The target was a DUF2087 domain-containing protein from Betaproteobacteria.

Target sequence: MTTHNKKQQRDRLINAITLYLKAHPNAADSVEGIMQWWLPQQNPVDMDDLQQALDYLVERRAVSRTALLDGRMLYTSQARDAKQKAV

Starting minibinder sequence: PPALPASGFTEEDIRWLLRRIERLERAEPGDYPPVALMQELADGRHVLFLAELDADGEVRYYFAESDRPDPDELVPVSRDEGIARLRALQ

Co-folded model of the target and the binder:
């Protein structure tokens, strides 16, 4: 597995997540839910690649991460302290 | 794309949620991840609806409202009550 293939896969995941959130701006899902529901159907996706794409998007504030009481993480399009815009 | 449409849950949001819940209700334990819908309300409260498949194969539903974006407590509800609460927020 080459570094070029990893970057290409990450970029594809970033694009897929971005497109999904444009269509579903109120989505909130765990990383497993994102694997199941946000990505193009039936494509095998490495969980580590997906996690890296999500980490990148959270770092850039394109995606927000919210912790549940039981320690599970949900990813949303809304920032934790989001400005009161059209949400 | 952080640009979001108008606030509030839409009927499309609820319809998509219900389709995912239907699959979750037919799944074997461990086959499907939790299904959720979350939004900040106009008054600053945050709401979360969550459905998950327990190890027993039973689907459980939860609703949370909080002044904070990270809800502290998930309140068990029936599916129908959870959906009714979401629809009341449209």
């Amino acid at each position: 597995m080459t570094t070029h293939n990893k970057k290409q896969q990450r970029d594809r995941l970033i694009n897929a997540i971005t497109l999904y959130l444009k269509a579903h701006p109120n989505a909130a899902d765990s990383v497993e839910g994102i694997m199941q529901w946000w990505l193009p159907q039936q494509n095998p996706v490495d969980m580590d690649d997906l996690q890296q794409a999500l980490d990148y998007l959270v770092e850039r504030r394109a995606v927000s991460r919210t912790a549940l009481l039981d320690g599970r993480m949900l990813y949303t399009s809304q920032a934790r302290d989001a400005k009161q815009k059209a949400v | 794309p952080p640009a979001l449409p108008a606030s509030g849950f839409t009927e499309e949001d609820i319809r998509w949620l219900l389709r995912r819940i239907e699959r979750l209700e037919r799944a074997e334990p461990g086959d499907y991840p939790p299904v959720a819908l979350m939004q900040e309300l106009a008054d600053g409260r945050h709401v979360l609806f969550l459905a998950e498949l327990d190890a027993d194969g039973e689907v459980r539903y939860y609703f949370a409202e909080s002044d904070r974006p990270d809800p502290d407590e998930l309140v068990p509800v029936s599916r129908d009550e959870g959906i009714a609460r979401l629809r009341a927020l449209q």

All structures and effects on binding described here are a model's predictions, presumably reasonable but not measured.

In the first step, the paired substitutions F9->L and D13->T reduced predicted affinity for the target. The binder's F9, in a loop, and D13, in the first helix, had both rested against target N26, with D13 also hydrogen bonding to it. The variant could not be placed confidently on the target. Weaker support for N26 was a plausible cause, though either mutation could have been responsible, and the starting design was kept.

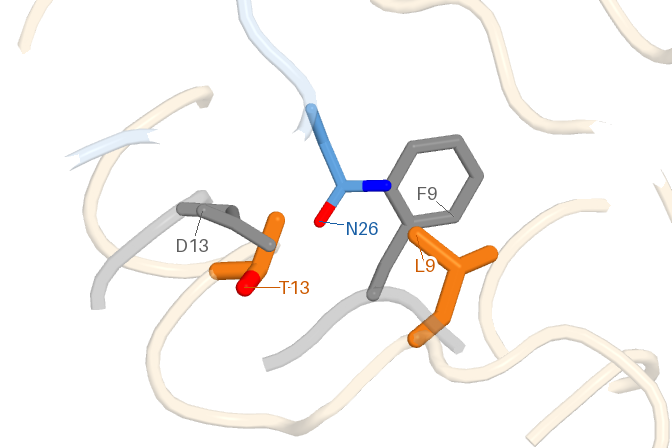
F9->L and D13->T beside target N26, with old side chains in gray, new ones in orange and target residues in blue. Each close-up shows one of several predicted models, with close polar atoms joined by dashes; the text counts only contacts that most of the models share.

In this binder, L48->M boosted predicted binding. From the second strand, leucine had reached target L74, whereas methionine reached both L74 and L68. Its longer, flexible side chain probably fitted this hydrophobic patch better. Elsewhere, binder R20 gained a hydrogen bond to target Y20, and binder D70 settled against target A67. The mutation was carried forward.

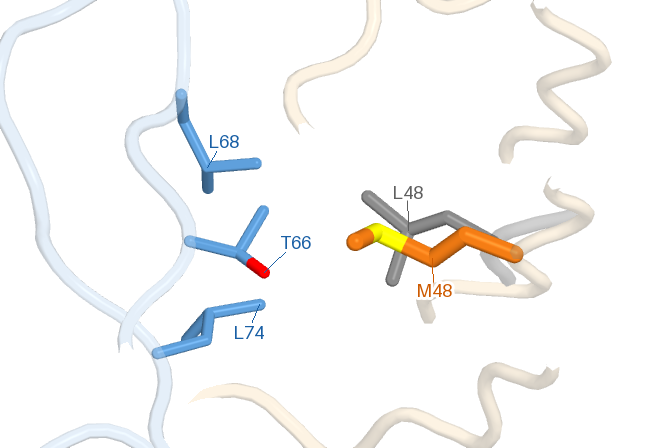
L48->M with target T66, L68 and L74.

What A36->E did to modelled binding, relative to the best design so far, was reduce it sharply. A36, in the binder's first strand, had lain against target A28 and shared a backbone hydrogen bond with it. With glutamate, no reliable complex emerged. Such close strand pairing likely left little room for a long side chain or for water around its charge, and alanine stayed.

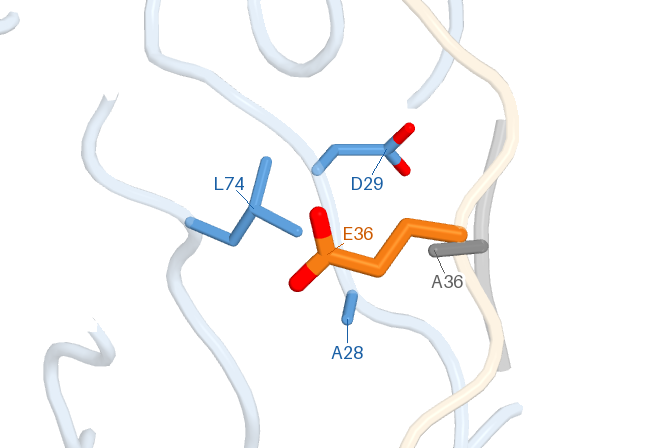
A36->E laid onto the earlier design's pose, with target A28, D29 and L74.

With V35->I and A36->Q together, predicted binding went down steeply. Binder V35, also in the first strand, had only grazed target A28, D29 and W37, and the variant had no dependable placement. Glutamine is uncharged but about as large as glutamate, so crowding at binder position 36 could explain both results, although this pair did not separate the two mutations. Neither was kept.

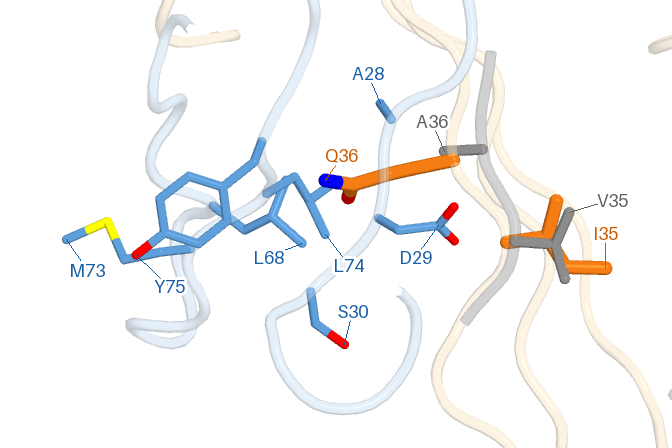
V35->I and A36->Q laid onto the earlier design's pose, with target residues including A28, D29, S30 and L74.

The binder with M38->N was a far weaker predicted hit than the best design so far. In the first strand, M38 had hydrogen bonded through its backbone to that of target N26, while contacting target A28, T66 and T76. Asparagine left the binding mode uncertain. Being short and polar, it presumably could not cover the same surface, and methionine was retained.

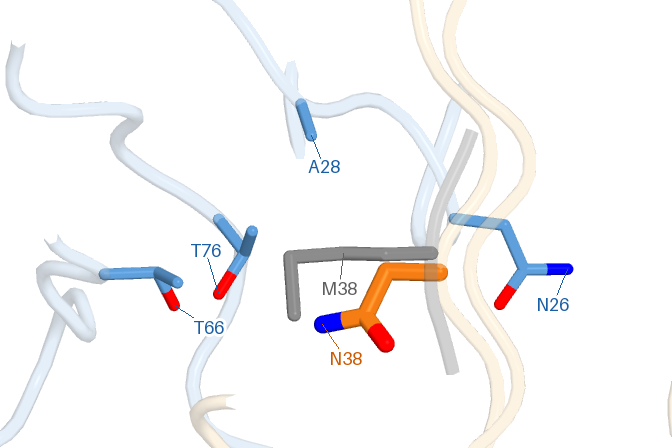
M38->N with target N26, A28, T66 and T76.

The P33->L substitution greatly enhanced predicted affinity. The proline, in the binder loop before the first strand, had touched E32, G33, Q36 and W37 on a target helix, while leucine kept only E32. Binder P34 gained contact with target R72, but binder R20 lost its hydrogen bond to target Y20, and binder A36 its packing against target A28. These contacts did not explain so large a gain, though releasing proline's backbone constraint may have helped the loop settle. This became the best design so far.

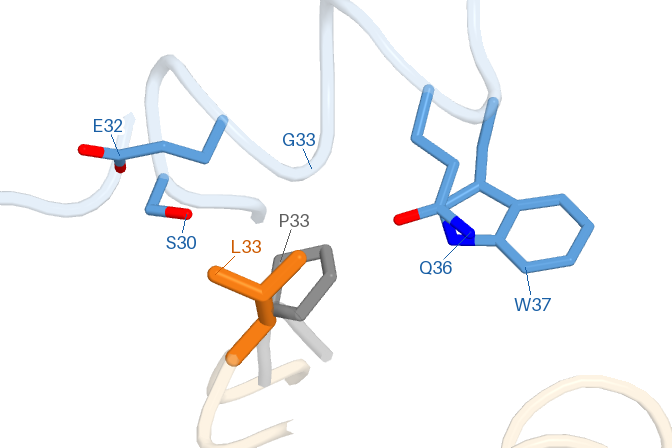
P33->L with target S30, E32, G33, Q36 and W37.

In this binder, E52->M did not appreciably alter computed binding. The second-strand glutamate had formed a salt bridge with target R72, which methionine merely brushed. Binder P34 picked up target S30 and L68, and binder V35 picked up target D29, while binder M38 lost target T76. Either the gains offset the losses or the salt bridge was worth little, as is common near solvent. The mutation was not adopted.

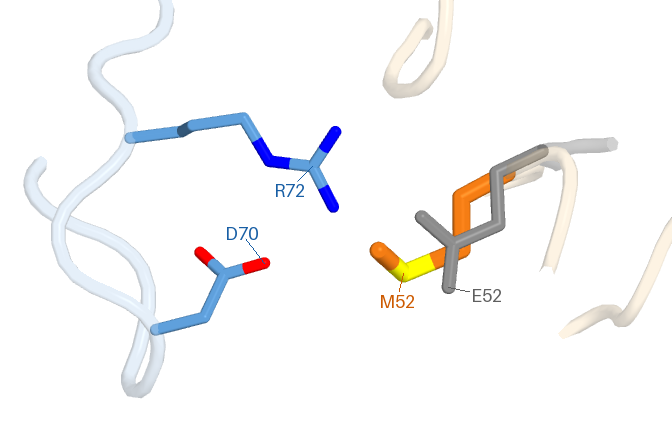
E52->M with target D70 and R72.

What D72->E and R79->L did to predicted binding was essentially nothing. Binder position 72, in a loop, skimmed target L69 with either acidic side chain, and position 79, in the second helix, had no lasting contact before or after. Binder V35 gained contact with target D29, to no evident benefit. Both mutated sites appeared peripheral, and the pair was left behind.

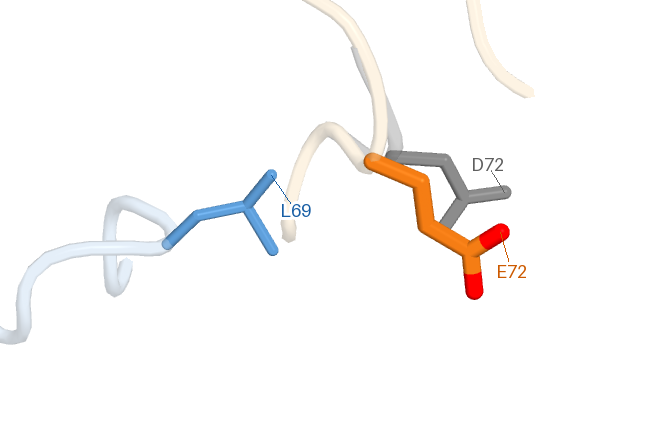
D72->E beside target L69.

With V35->I alone, modelled binding went down. Isoleucine, like valine, made only glancing contact with target A28 and D29, but the neighboring binder P34 lost its contact with target R72. The extra methyl group may have nudged the preceding loop without adding useful surface. Valine stayed.

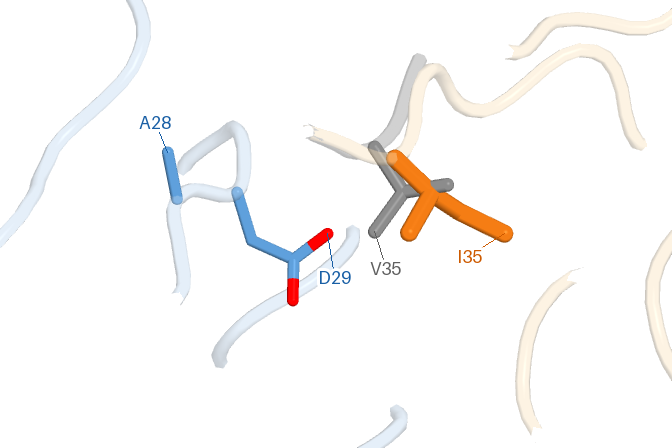
V35->I with target A28 and D29.

The binder with L37->Q was a much weaker predicted hit than the best design so far. L37 had leaned on target N26 from the first strand, between binder A36 and M38, and the variant found no convincing position on the target. A polar amide was probably a poor replacement for leucine's hydrophobic packing, whether against the target or within the binder. It was discarded.

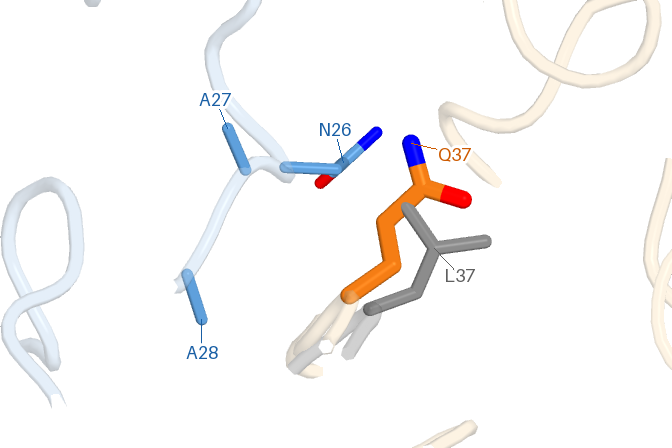
L37->Q with target N26, A27 and A28.

The P34->D substitution greatly reduced predicted affinity. This loop proline had nestled against target R72 and L74, and aspartate traded that packing for a salt bridge with R72. Binder R20 also regained its hydrogen bond to target Y20, and binder M38 reached target L74, so the contacts alone did not account for the drop. Proline's rigidity and nonpolar ring may have mattered more than a charge pair, and it was retained.

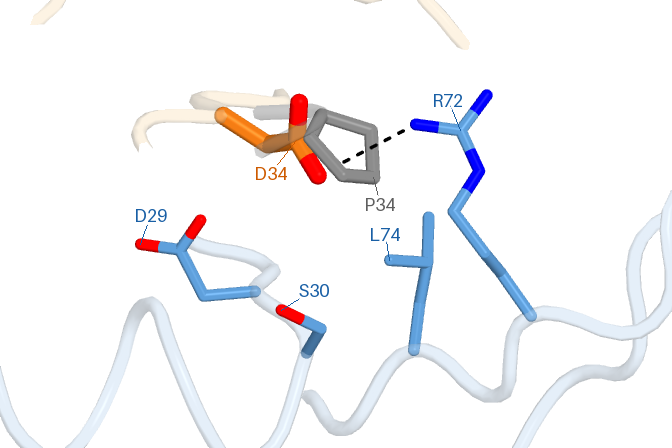
P34->D with target D29, S30, R72 and L74.

In this binder, L37->S severely reduced expected binding. Where leucine had supported target N26, serine gave no trustworthy complex. A small polar residue thus fared as poorly as the larger glutamine, suggesting that the problem was lost hydrophobic bulk more than crowding. Leucine remained.

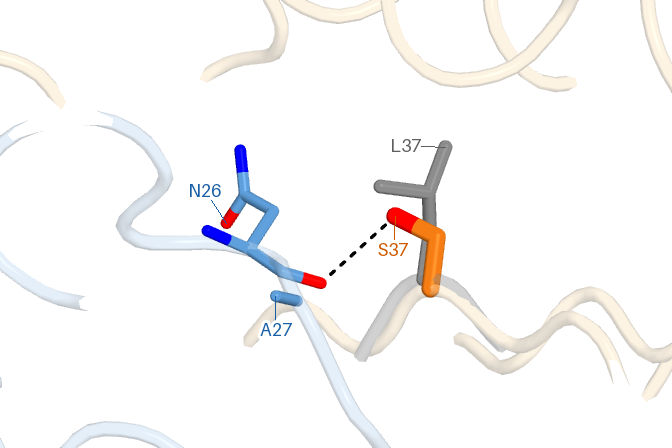
L37->S with target N26 and A27.

What S66->G and D72->E did to computed binding was cut it substantially. Binder position 66, in the third strand, made no consistent target contact as either residue. Binder E72 now pressed against target L69, and binder P71 against target T66, but binder M48 lost target L68 and L74, and binder D70 lost its hydrogen bond to the backbone of target A67. Since D72->E had been tolerated alongside R79->L, glycine loosening the sheet was the likelier cause, though it was never tried alone. Both mutations were dropped.

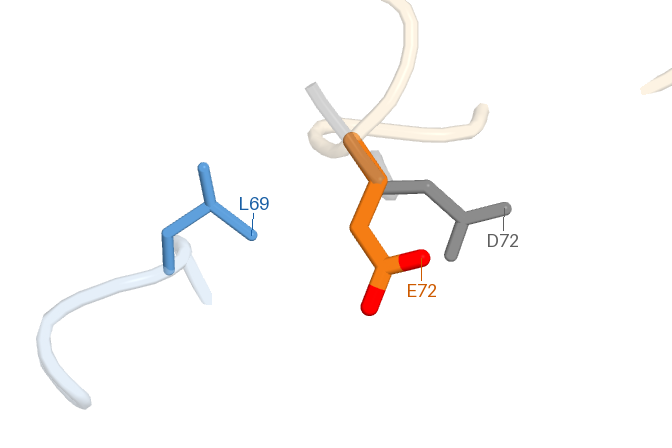
D72->E with target L69.

With R23->A and the reversion L33->P, predicted binding went up. In the binder's first helix, alanine touched target W37 as arginine had, and the restored proline contacted target G33 as well as E32. This variant differed from the design made in the second step only by R23->A, yet surpassed even its much improved leucine successor. With proline at position 33, replacing the arginine was therefore a large predicted gain, though the contacts did not show why. Both mutations were carried forward.

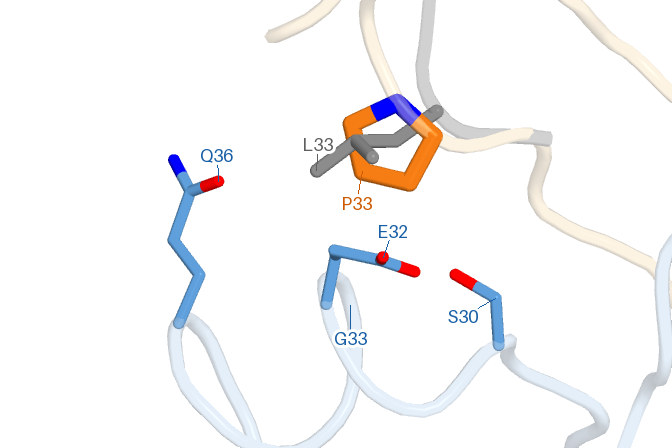
L33->P with target S30, E32, G33 and Q36.

The binder with L37->K was a far weaker predicted hit than the best design so far. Leucine had again been resting on target N26, and with lysine the complex could not be modelled with confidence. Despite its long aliphatic stem, lysine fared like glutamine and serine, consistent with a need for a nonpolar side chain here. It was set aside.

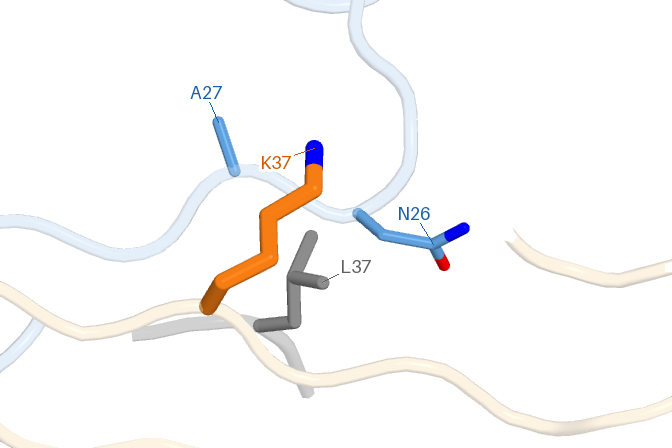
L37->K with target N26 and A27.

The A23->Q substitution was about neutral with respect to predicted affinity. Glutamine lay against target W37 just as alanine had. Small size was therefore not essential at this binder position, and arginine's disadvantage may have come from its charge or its bulky guanidinium group. Alanine was kept.

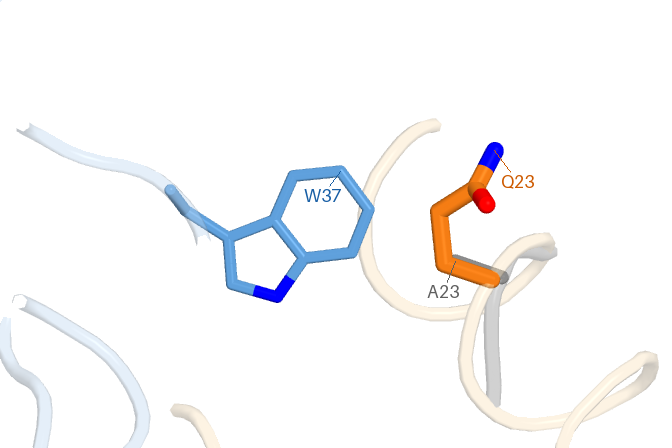
A23->Q beside target W37.

The best design overall came from the fourteenth step and differed from the start by R23->A and L48->M. It was predicted to bind far better than the starting design, with a confidently modelled interface.

Final sequence: PPALPASGFTEEDIRWLLRRIEALERAEPGDYPPVALMQELADGRHVMFLAELDADGEVRYYFAESDRPDPDELVPVSRDEGIARLRALQ

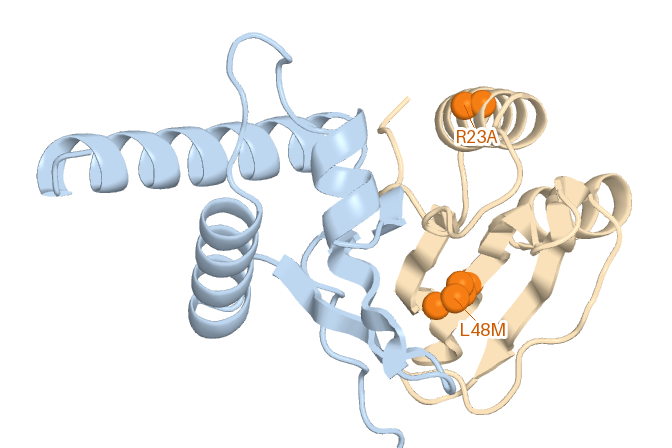
The final complex, with the target in pale blue, the binder in pale orange and the side chains from R23->A and L48->M as orange spheres.

The predictions favored a binder whose first strand paired with the target backbone at N26 and A28. That strand did best with a small alanine at 36, a hydrophobic leucine at 37 and a long, nonpolar methionine at 38 reaching target T66 and T76. Beside it, methionine at binder position 48 covered target L68 and L74. In the first helix, binder D13, W16 and R20 made polar contacts with target N26, Y20 and D29 respectively, though none was varied alone, and position 23 favored neutral alanine or glutamine over arginine against target W37.

In the binder's loop, proline was preferred at 34. Leucine beat proline at 33 while R23 was present, but was never tried with A23. The salt bridge from binder E52 to target R72 appeared dispensable. The predictions argued against polar or charged replacements at binder positions 36 to 38, isoleucine at 35 and aspartate at 34, and, less certainly, against glycine at 66 or disturbing F9 and D13 together.